# Reshaping a minibinder for FliS, swap by swap

A lone tryptophan, the only one in the sequence, sits on a helix near the C-terminal end of our target, the bacterial flagellar secretion chaperone FliS. Its broad ring is part of the surface covered by a helical minibinder of 71 residues.

The target sequence: MKYPKGIKAYKNTAVGTADQKDLILICYDEALKSLQVGKECYLRKEFEEKARQFIRAQDFISELLCSLNMQAGGEIARNLSAIYKFCLQHIVQGDVSGNMRAIDDIIKMLLELRSAWAQLDMRSQVESRPEEVTGEAREFSVGA

The starting binder: DDDDDDDDERRRRRRALLLDDDFSSYSLFEIRKPVENVIKDIEDPDKTFNSDEKKKLLEQQADYEYILKLL

Predicted structure:
Amino acid sequence: MKYPKGIKAYKNTAVGTADQKDLILICYDEALKSLQVGKECYLRKEFEEKARQFIRAQDFISELLCSLNMQAGGEIARNLSAIYKFCLQHIVQGDVSGNMRAIDDIIKMLLELRSAWAQLDMRSQVESRPEEVTGEAREFSVGA
Amino acid sequence: DDDDDDDDERRRRRRALLLDDDFSSYSLFEIRKPVENVIKDIEDPDKTFNSDEKKKLLEQQADYEYILKLL
Repeated sequence: MKYPKGIKAYKNTAVGTADQKDLILICYDEALKSLQVGKECYLRKEFEEKARQFIRAQDFISELLCSLNMQAGGEIARNLSAIYKFCLQHIVQGDVSGNMRAIDDIIKMLLELRSAWAQLDMRSQVESRPEEVTGEAREFSVGA
Repeated sequence: DDDDDDDDERRRRRRALLLDDDFSSYSLFEIRKPVENVIKDIEDPDKTFNSDEKKKLLEQQADYEYILKLL
């Protein structure tokens, strides 16, 4: 890979659990959006865009799956792994068979999971520090 | 083109995870219980799965650069 250890916005050195939650929610939101758009494309007979959207949804779900901390995540990680694997397989099956009810069932499942993550994010997310306010962005301001 | 081995590596990891156990036996009905268990565990502020375990799960090693490419 050509990228160094990660091209970052100026906050790469301050990554915390809140940043990881945001990445998880982004993956859910993008997967959900792509599934919904793909279903709409199917209904409108826009089959190339449908396929592109379902592949995009699978990419985000795969990132969720591959990013699981199976060693430390205990039973939650094992259950999530089974859920994400199920989603990946059944998106493909629903796409190939034209079964949009299967896509709807996956959407409902992902919405429930997303809601749980978002509720945790709101409930236990304490504004540890807005990086702009503490001057960290100032200390690491451009090229200084 | 400038396709790289990063996509192959992710595809290989995905394939390995899918082939590891009997993962494909679940029906829609059978996957409900894992879903409900996860939701209960995430939403329970005082359960035995304490915030330290939730924090470790949230330390998923998501590849920030890869996610940005997908967006």

Nothing here is measured: the structures and every effect on binding are computed predictions. Each variant makes a swap or two in the working design, the best binder so far, and is compared with it. Only improvements are carried forward.

## Isoleucine in place of Leu28, valine in place of Ile31

Both positions lie on the binder's second helix. Leu28 rests against the target's Phe86 and Asp105, and Ile31 against its Ala82, Ile83, Phe86 and Met109.

The variant is predicted to bind worse, and no reliable pose emerges. Both swaps stay hydrophobic, so this patch may be sensitive to shape, though either could be responsible.

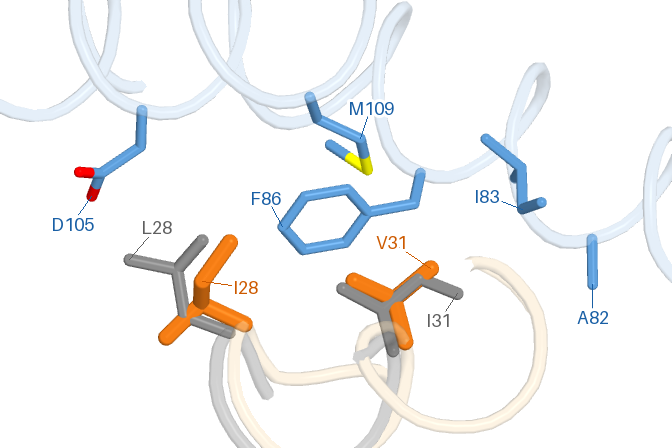
Isoleucine in place of Leu28 and valine in place of Ile31, with old side chains gray, new ones orange, and target residues such as Ile83, Phe86 and Met109 blue. Here and below, any dashes link polar atoms that lie close in one sampled model; only those that persist from model to model count as bonds in the text.

## Tyrosine in place of Lys56, valine in place of Glu65

Lys56, on the binder's third helix, touches the target's Ala72. Glu65, on the fourth, has no lasting partner.

Predicted binding is about the same. The tyrosine reaches the target's Asn69 as well as Ala72, to no evident benefit, and the valine stays out of the interface.

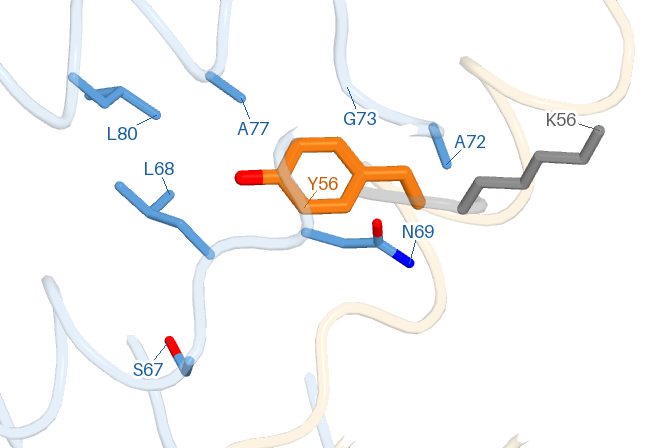
Tyrosine in place of Lys56, near the target's Asn69 and Ala72.

## Phenylalanine in place of Leu58

From the loop between the binder's third and fourth helices, Leu58 contacts the target's Lys21 and its tryptophan, Trp117.

This variant is predicted to bind more tightly and becomes the working design. The ring keeps Trp117 and trades Lys21 for the target's Ile24, Ser67 and Leu68, probably filling a largely hydrophobic hollow more completely. The binder's Lys54 also settles against the target's Ile24 and Trp117 and forms a salt bridge with Asp121.

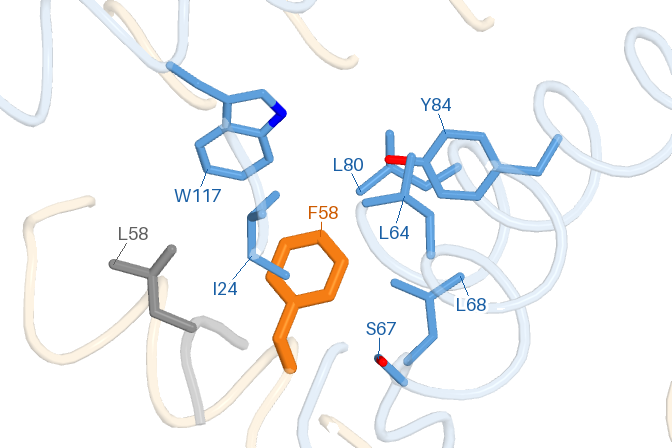
Phenylalanine in place of Leu58 among the target's Ile24, Leu68 and Trp117, with the old binder overlaid on the new pose.

## Isoleucine in place of Asn50

Asn50, in the loop before the binder's third helix, only grazes the target's Leu120.

The swap is predicted to weaken binding. Isoleucine finds no steady partner, and the binder's Lys54 loses its newly gained contacts. A greasy, branched side chain may disturb the loop while burying nothing in return.

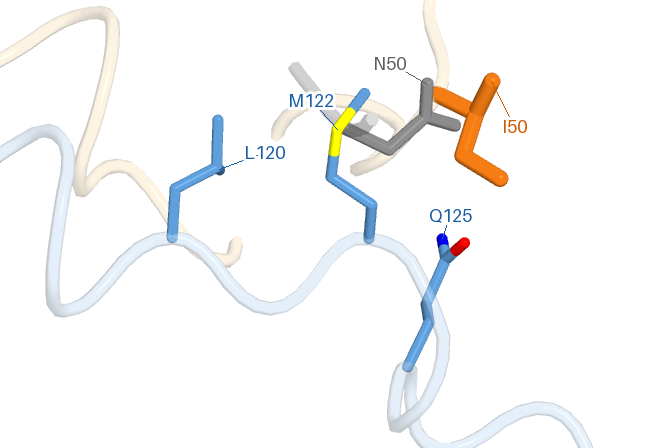
Isoleucine in place of Asn50, with the target's Leu120, Met122 and Gln125.

## Glutamine in place of Val35, phenylalanine in place of Ile67

On the binder's second helix, Val35 meets the target's Ile83 and Met109. On the fourth, Ile67 meets the target's Leu23 and Cys27.

The pair is predicted to bind worse, despite new contacts. Glutamine hydrogen-bonds to the target's Glu112 and Met109 backbone but leaves Ile83, while phenylalanine adds the target's Ile26 and Glu63. Burying a polar amide may cost more than those bonds repay, or the ring may fit awkwardly.

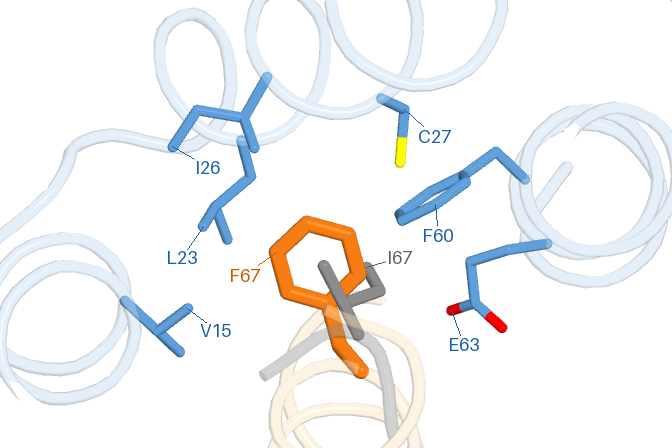
Phenylalanine in place of Ile67, beside the target's Leu23, Ile26 and Cys27.

## Tyrosine in place of Asp20, methionine in place of Val38

Asp20, on the binder's first helix, forms a salt bridge with the target's Lys85. Val38, on the second, nestles among the target's Ile76, Asn79, Leu80 and Leu113.

Predicted binding is far worse, and the binder cannot be placed with confidence. Methionine may be too long for the valine's niche, and tyrosine lacks the charge for a salt bridge; this variant cannot separate the two.

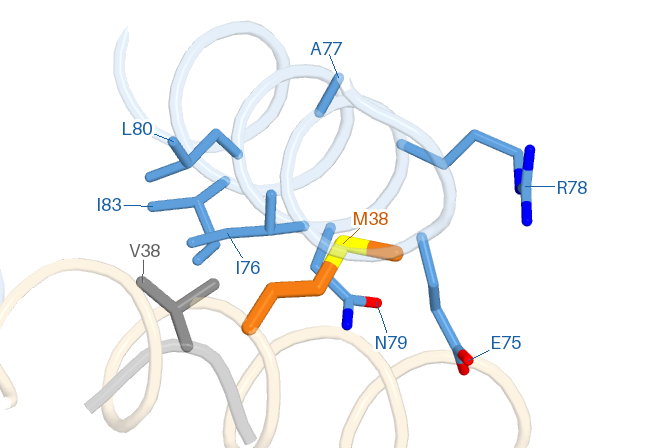
Methionine in place of Val38, overlaid on the earlier pose near the target's Ile76, Asn79 and Leu80.

## Phenylalanine in place of Gln60, methionine in place of Asp63

Both polar residues are on the binder's fourth helix. Gln60 touches the target's Asn69, and Asp63 brushes the target's Glu63.

The result is predicted to bind better, so both swaps join the working design. The pose shifts, with phenylalanine against the target's Val15, Gln20, Leu23 and Ile24, and methionine against its Leu23 and Ser67. Covering this hydrophobic patch is a likely benefit, and removing a negative charge near Glu63 may help too. Neither swap can be credited alone.

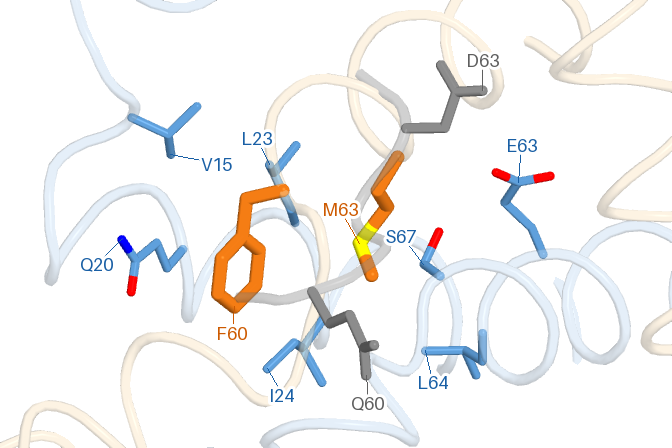
Phenylalanine in place of Gln60 and methionine in place of Asp63 by the target's Leu23, Ile24 and Ser67, with the old binder overlaid on the new pose.

## Glycine in place of Ile42

Ile42, late in the binder's second helix, leans on the target's Ala116 and Trp117.

The variant is predicted to bind far more weakly and yields no trustworthy pose. Glycine has no side chain to bury and tends to destabilize helices, so both packing and local structure may suffer.

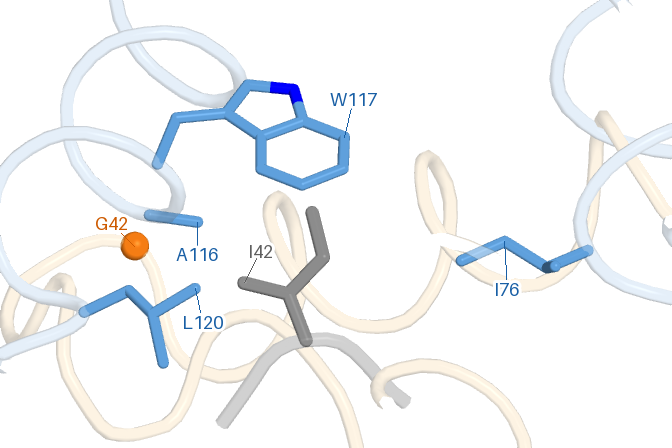
Glycine in place of Ile42, overlaid on the earlier pose beside the target's Ala116 and Trp117.

## Lysine in place of both Asn50 and Leu57

The binder's loop residue Asn50 now has no stable contact. Leu57, on the third helix, sits among the target's Leu68, Ile76, Ala77 and Leu80, and its backbone hydrogen-bonds to that of Asn69.

Binding is predicted to be much worse. Lys50 finds no partner, while Lys57 touches only the target's Ala72 and Gly73 and loses the backbone bond. A charged side chain is probably unwelcome in the leucine's hydrophobic pocket.

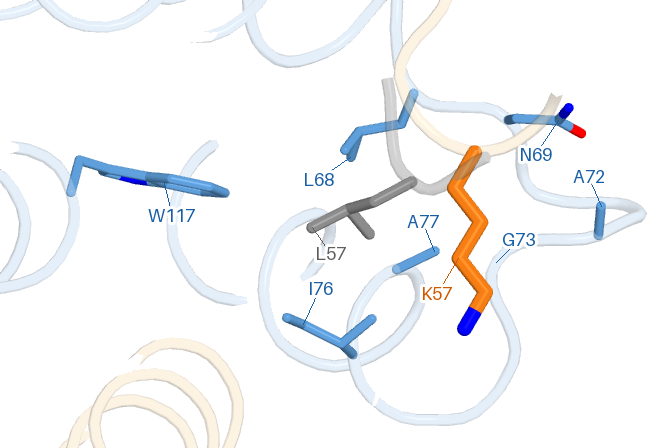
Lysine in place of Leu57, with the target's Leu68, Ala72, Gly73 and Ile76.

## Lysine in place of Leu57, glycine in place of Glu59

The working design still has Leu57 in that pocket. Glu59, in the following loop, pairs its backbone with that of the target's Ser67.

This variant is also predicted to bind far worse. The backbone bonds to the target's Asn69 and Ser67 survive, but the lysine otherwise touches only Gly73. Lost leucine packing is common to both Lys57 variants, making it the likeliest cause.

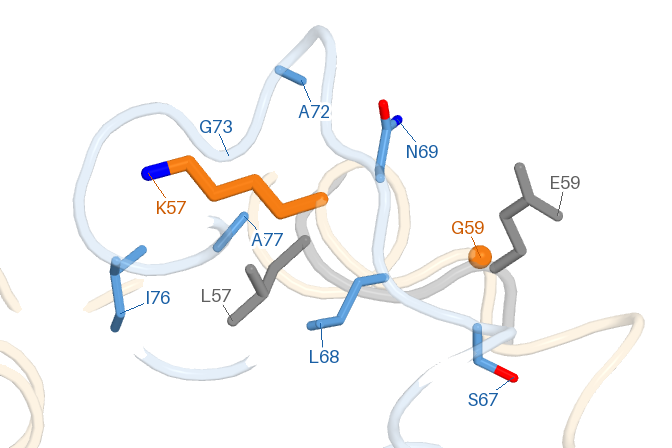
Lysine in place of Leu57 and glycine in place of Glu59, near the target's Ser67, Asn69 and Gly73.

## Leucine in place of Arg13, lysine in place of Asn50

Arg13, on the binder's first helix, skims the target's Cys66, while Asn50 remains unengaged in its loop.

The prediction is essentially unchanged. Leucine rests against Cys66, and lysine makes no steady contact. That Lys50 is tolerated here again points to Lys57 as the source of the earlier loss.

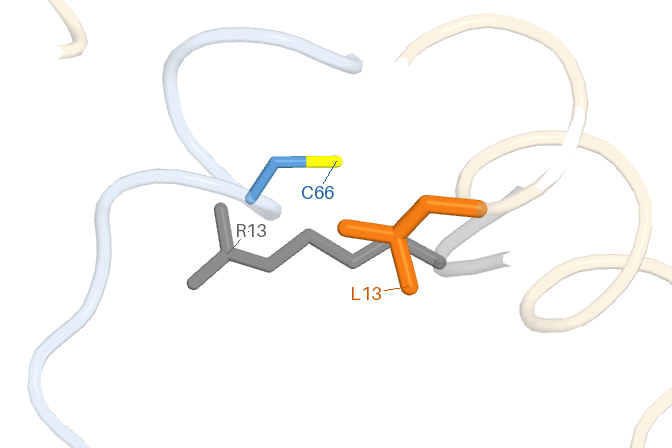
Leucine in place of Arg13 by the target's Cys66, with the old binder overlaid on the new pose.

## Valine in place of Pro34

Pro34, in the binder's second helix, contacts the target's Asn79 and Ile83.

The variant is predicted to bind about as well. Valine touches the same residues, suggesting that either compact, nonpolar side chain serves.

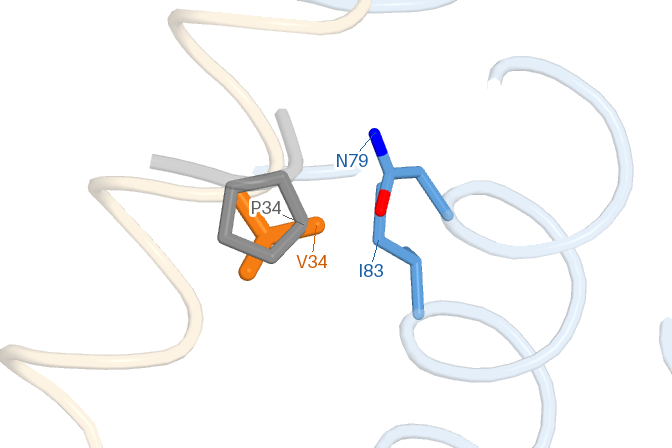
Valine in place of Pro34, against the target's Asn79 and Ile83.

## Valine in place of Leu68

The binder's own Leu68, on its fourth helix, makes glancing contact with the target's Ile7.

Predicted binding holds steady. The shorter valine loses that touch, which apparently contributes little.

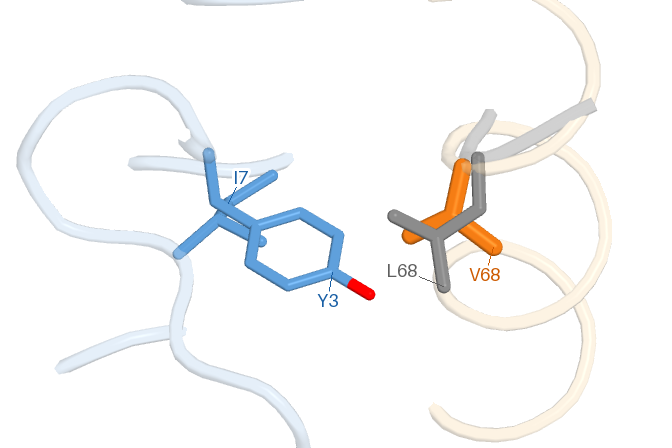
Valine in place of the binder's Leu68, with the target's Tyr3 and Ile7.

## Phenylalanine in place of Asp41, glutamine in place of Asn50

Asp41, on the binder's second helix, lies against the target's Ile76. Asn50 has no regular partner.

The swaps leave predicted binding much as it is. Phenylalanine still reaches only Ile76, and glutamine stays free. The ring may gain little because nothing else on the target encloses it.

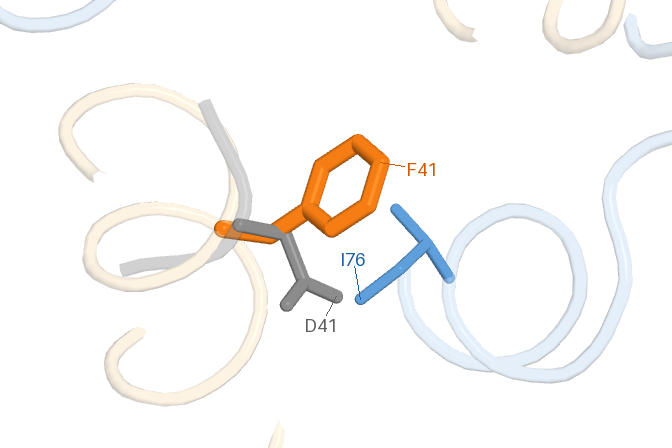
Phenylalanine in place of Asp41, next to the target's Ile76.

## Asparagine in place of Thr48, glycine in place of Phe49

In the loop after the binder's second helix, Thr48 touches the target's Leu120, and Phe49 covers its Trp117, Leu120 and Met122.

This variant is predicted to bind about equally well, although neither new residue holds on to the target. Contacts gained elsewhere may compensate, but the structure offers no clear explanation.

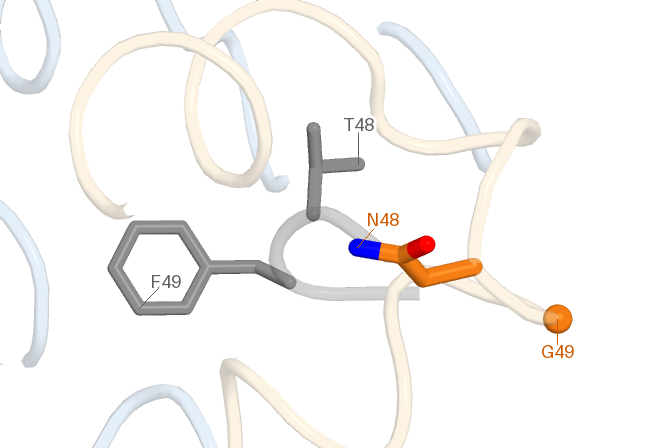
Asparagine in place of Thr48 and glycine in place of Phe49, with the old binder overlaid on the new pose.

## Phenylalanine in place of Lys54, threonine in place of Tyr66

In the current pose, Lys54 on the binder's third helix has no steady contact. Tyr66, on the fourth, rests on the target's Glu63.

The variant is predicted to bind more tightly and becomes the working design. Phenylalanine lies against the target's Ile24 and Trp117, while threonine keeps the Glu63 contact and adds a hydrogen bond to it. The gain could come from hydrophobic burial, the polar bond or both.

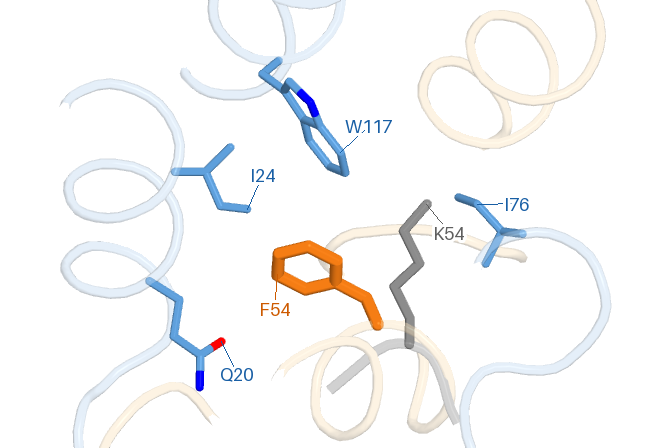
Phenylalanine in place of Lys54, near the target's Ile24 and Trp117.

## Tyrosine in place of both Phe49 and Thr66

The binder's loop residue Phe49 now touches the target's Lys21, Trp117 and Leu120. The second swap reverses the recent change at Thr66, which hydrogen-bonds to the target's Glu63.

The pair is predicted to bind more weakly. Tyr49 merely brushes the target's Ser124, and Tyr66 touches Glu63 without the bond. Since losing the Phe49 contacts is tolerated in the glycine variant, suspicion falls on position 66, though tyrosine at 49 may carry its own cost.

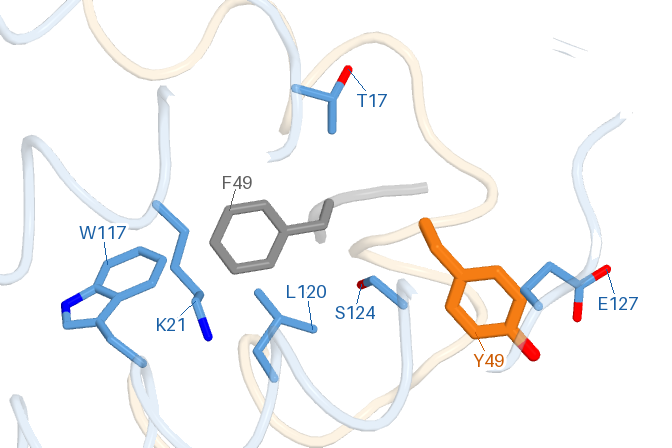
Tyrosine in place of Phe49, with the target's Lys21, Trp117, Leu120 and Ser124.

## Valine in place of Asp21, arginine in place of Lys56

Asp21, on the binder's first helix, has no consistent partner. Lys56 touches the target's Ala72 and makes a backbone hydrogen bond with Asn69.

Predicted affinity stays about level. Arginine reproduces the lysine's contacts. Valine picks up the target's Lys85, Leu88 and Gln89, but the binder's Phe23 lets go of Lys85, perhaps offsetting any gain.

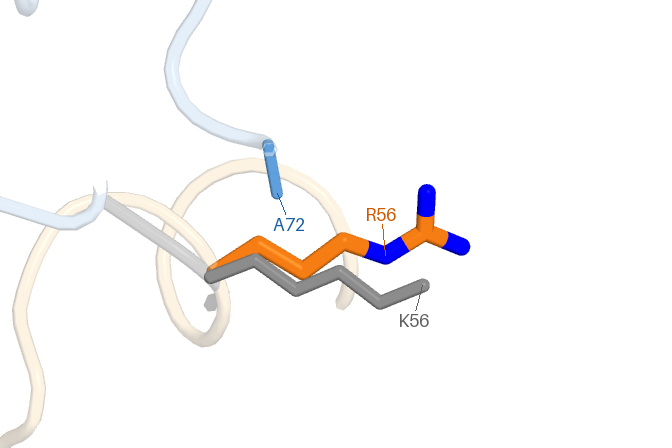
Arginine in place of Lys56, beside the target's Ala72.

## Lysine in place of Asn37

Asn37, on the binder's second helix, just reaches the target's Asn79.

No real change in binding is predicted. Lysine only grazes the target's Glu75 and Asn79, probably too loosely for the attraction to Glu75 to count.

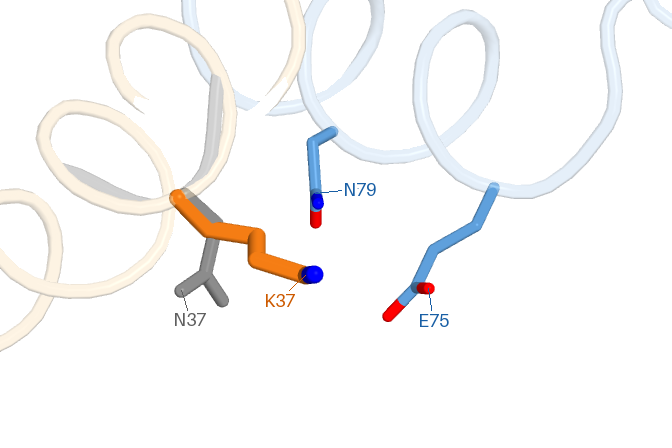
Lysine in place of Asn37, near the target's Glu75 and Asn79.

## The final design and what FliS wants

The best design overall has phenylalanine in place of Lys54, Leu58 and Gln60, methionine in place of Asp63, and threonine in place of Tyr66. It is predicted to bind far better than the starting binder, with a confidently modelled interface.

Its sequence: DDDDDDDDERRRRRRALLLDDDFSSYSLFEIRKPVENVIKDIEDPDKTFNSDEFKKLFEFQAMYETILKLL

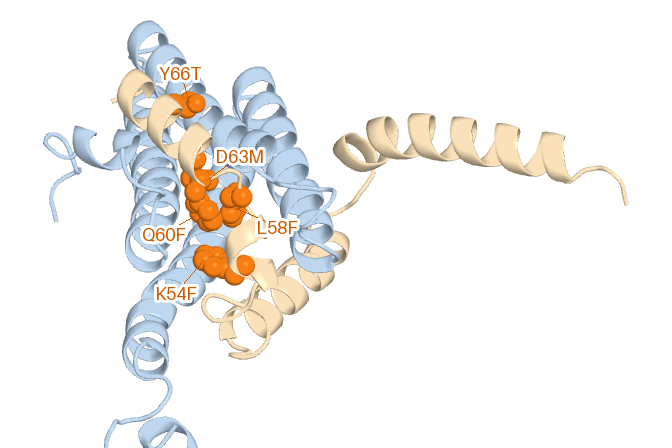
The whole final complex, with the target pale blue, the binder pale orange and the side chains that differ from the start as orange spheres.

The predictions favor large hydrophobic side chains around the target's Leu23, Ile24 and Trp117. Every improvement brings a phenylalanine against Ile24, though only the binder's Phe58 is tested alone. Its Phe60 arrives with Met63, and Phe54 with Thr66, whose small polar side chain hydrogen-bonds to the target's Glu63.

They also favor keeping the binder's aliphatic anchors: Ile42 against the target's Ala116 and Trp117, and Leu57 in the pocket lined by the target's Leu68, Ile76, Ala77 and Leu80. The second helix's stripe of Leu28, Ile31, Val35 and Val38 looks best left alone, as does Ile67, although that evidence comes from paired swaps.

Extra contacts at binder positions 13, 21 and 56 bring no predicted gain. The changes to avoid are glycine at 42, lysine at 57 and isoleucine at 50, where polar residues appear acceptable. Added bulk is best placed where it can settle among several of the target's nonpolar side chains.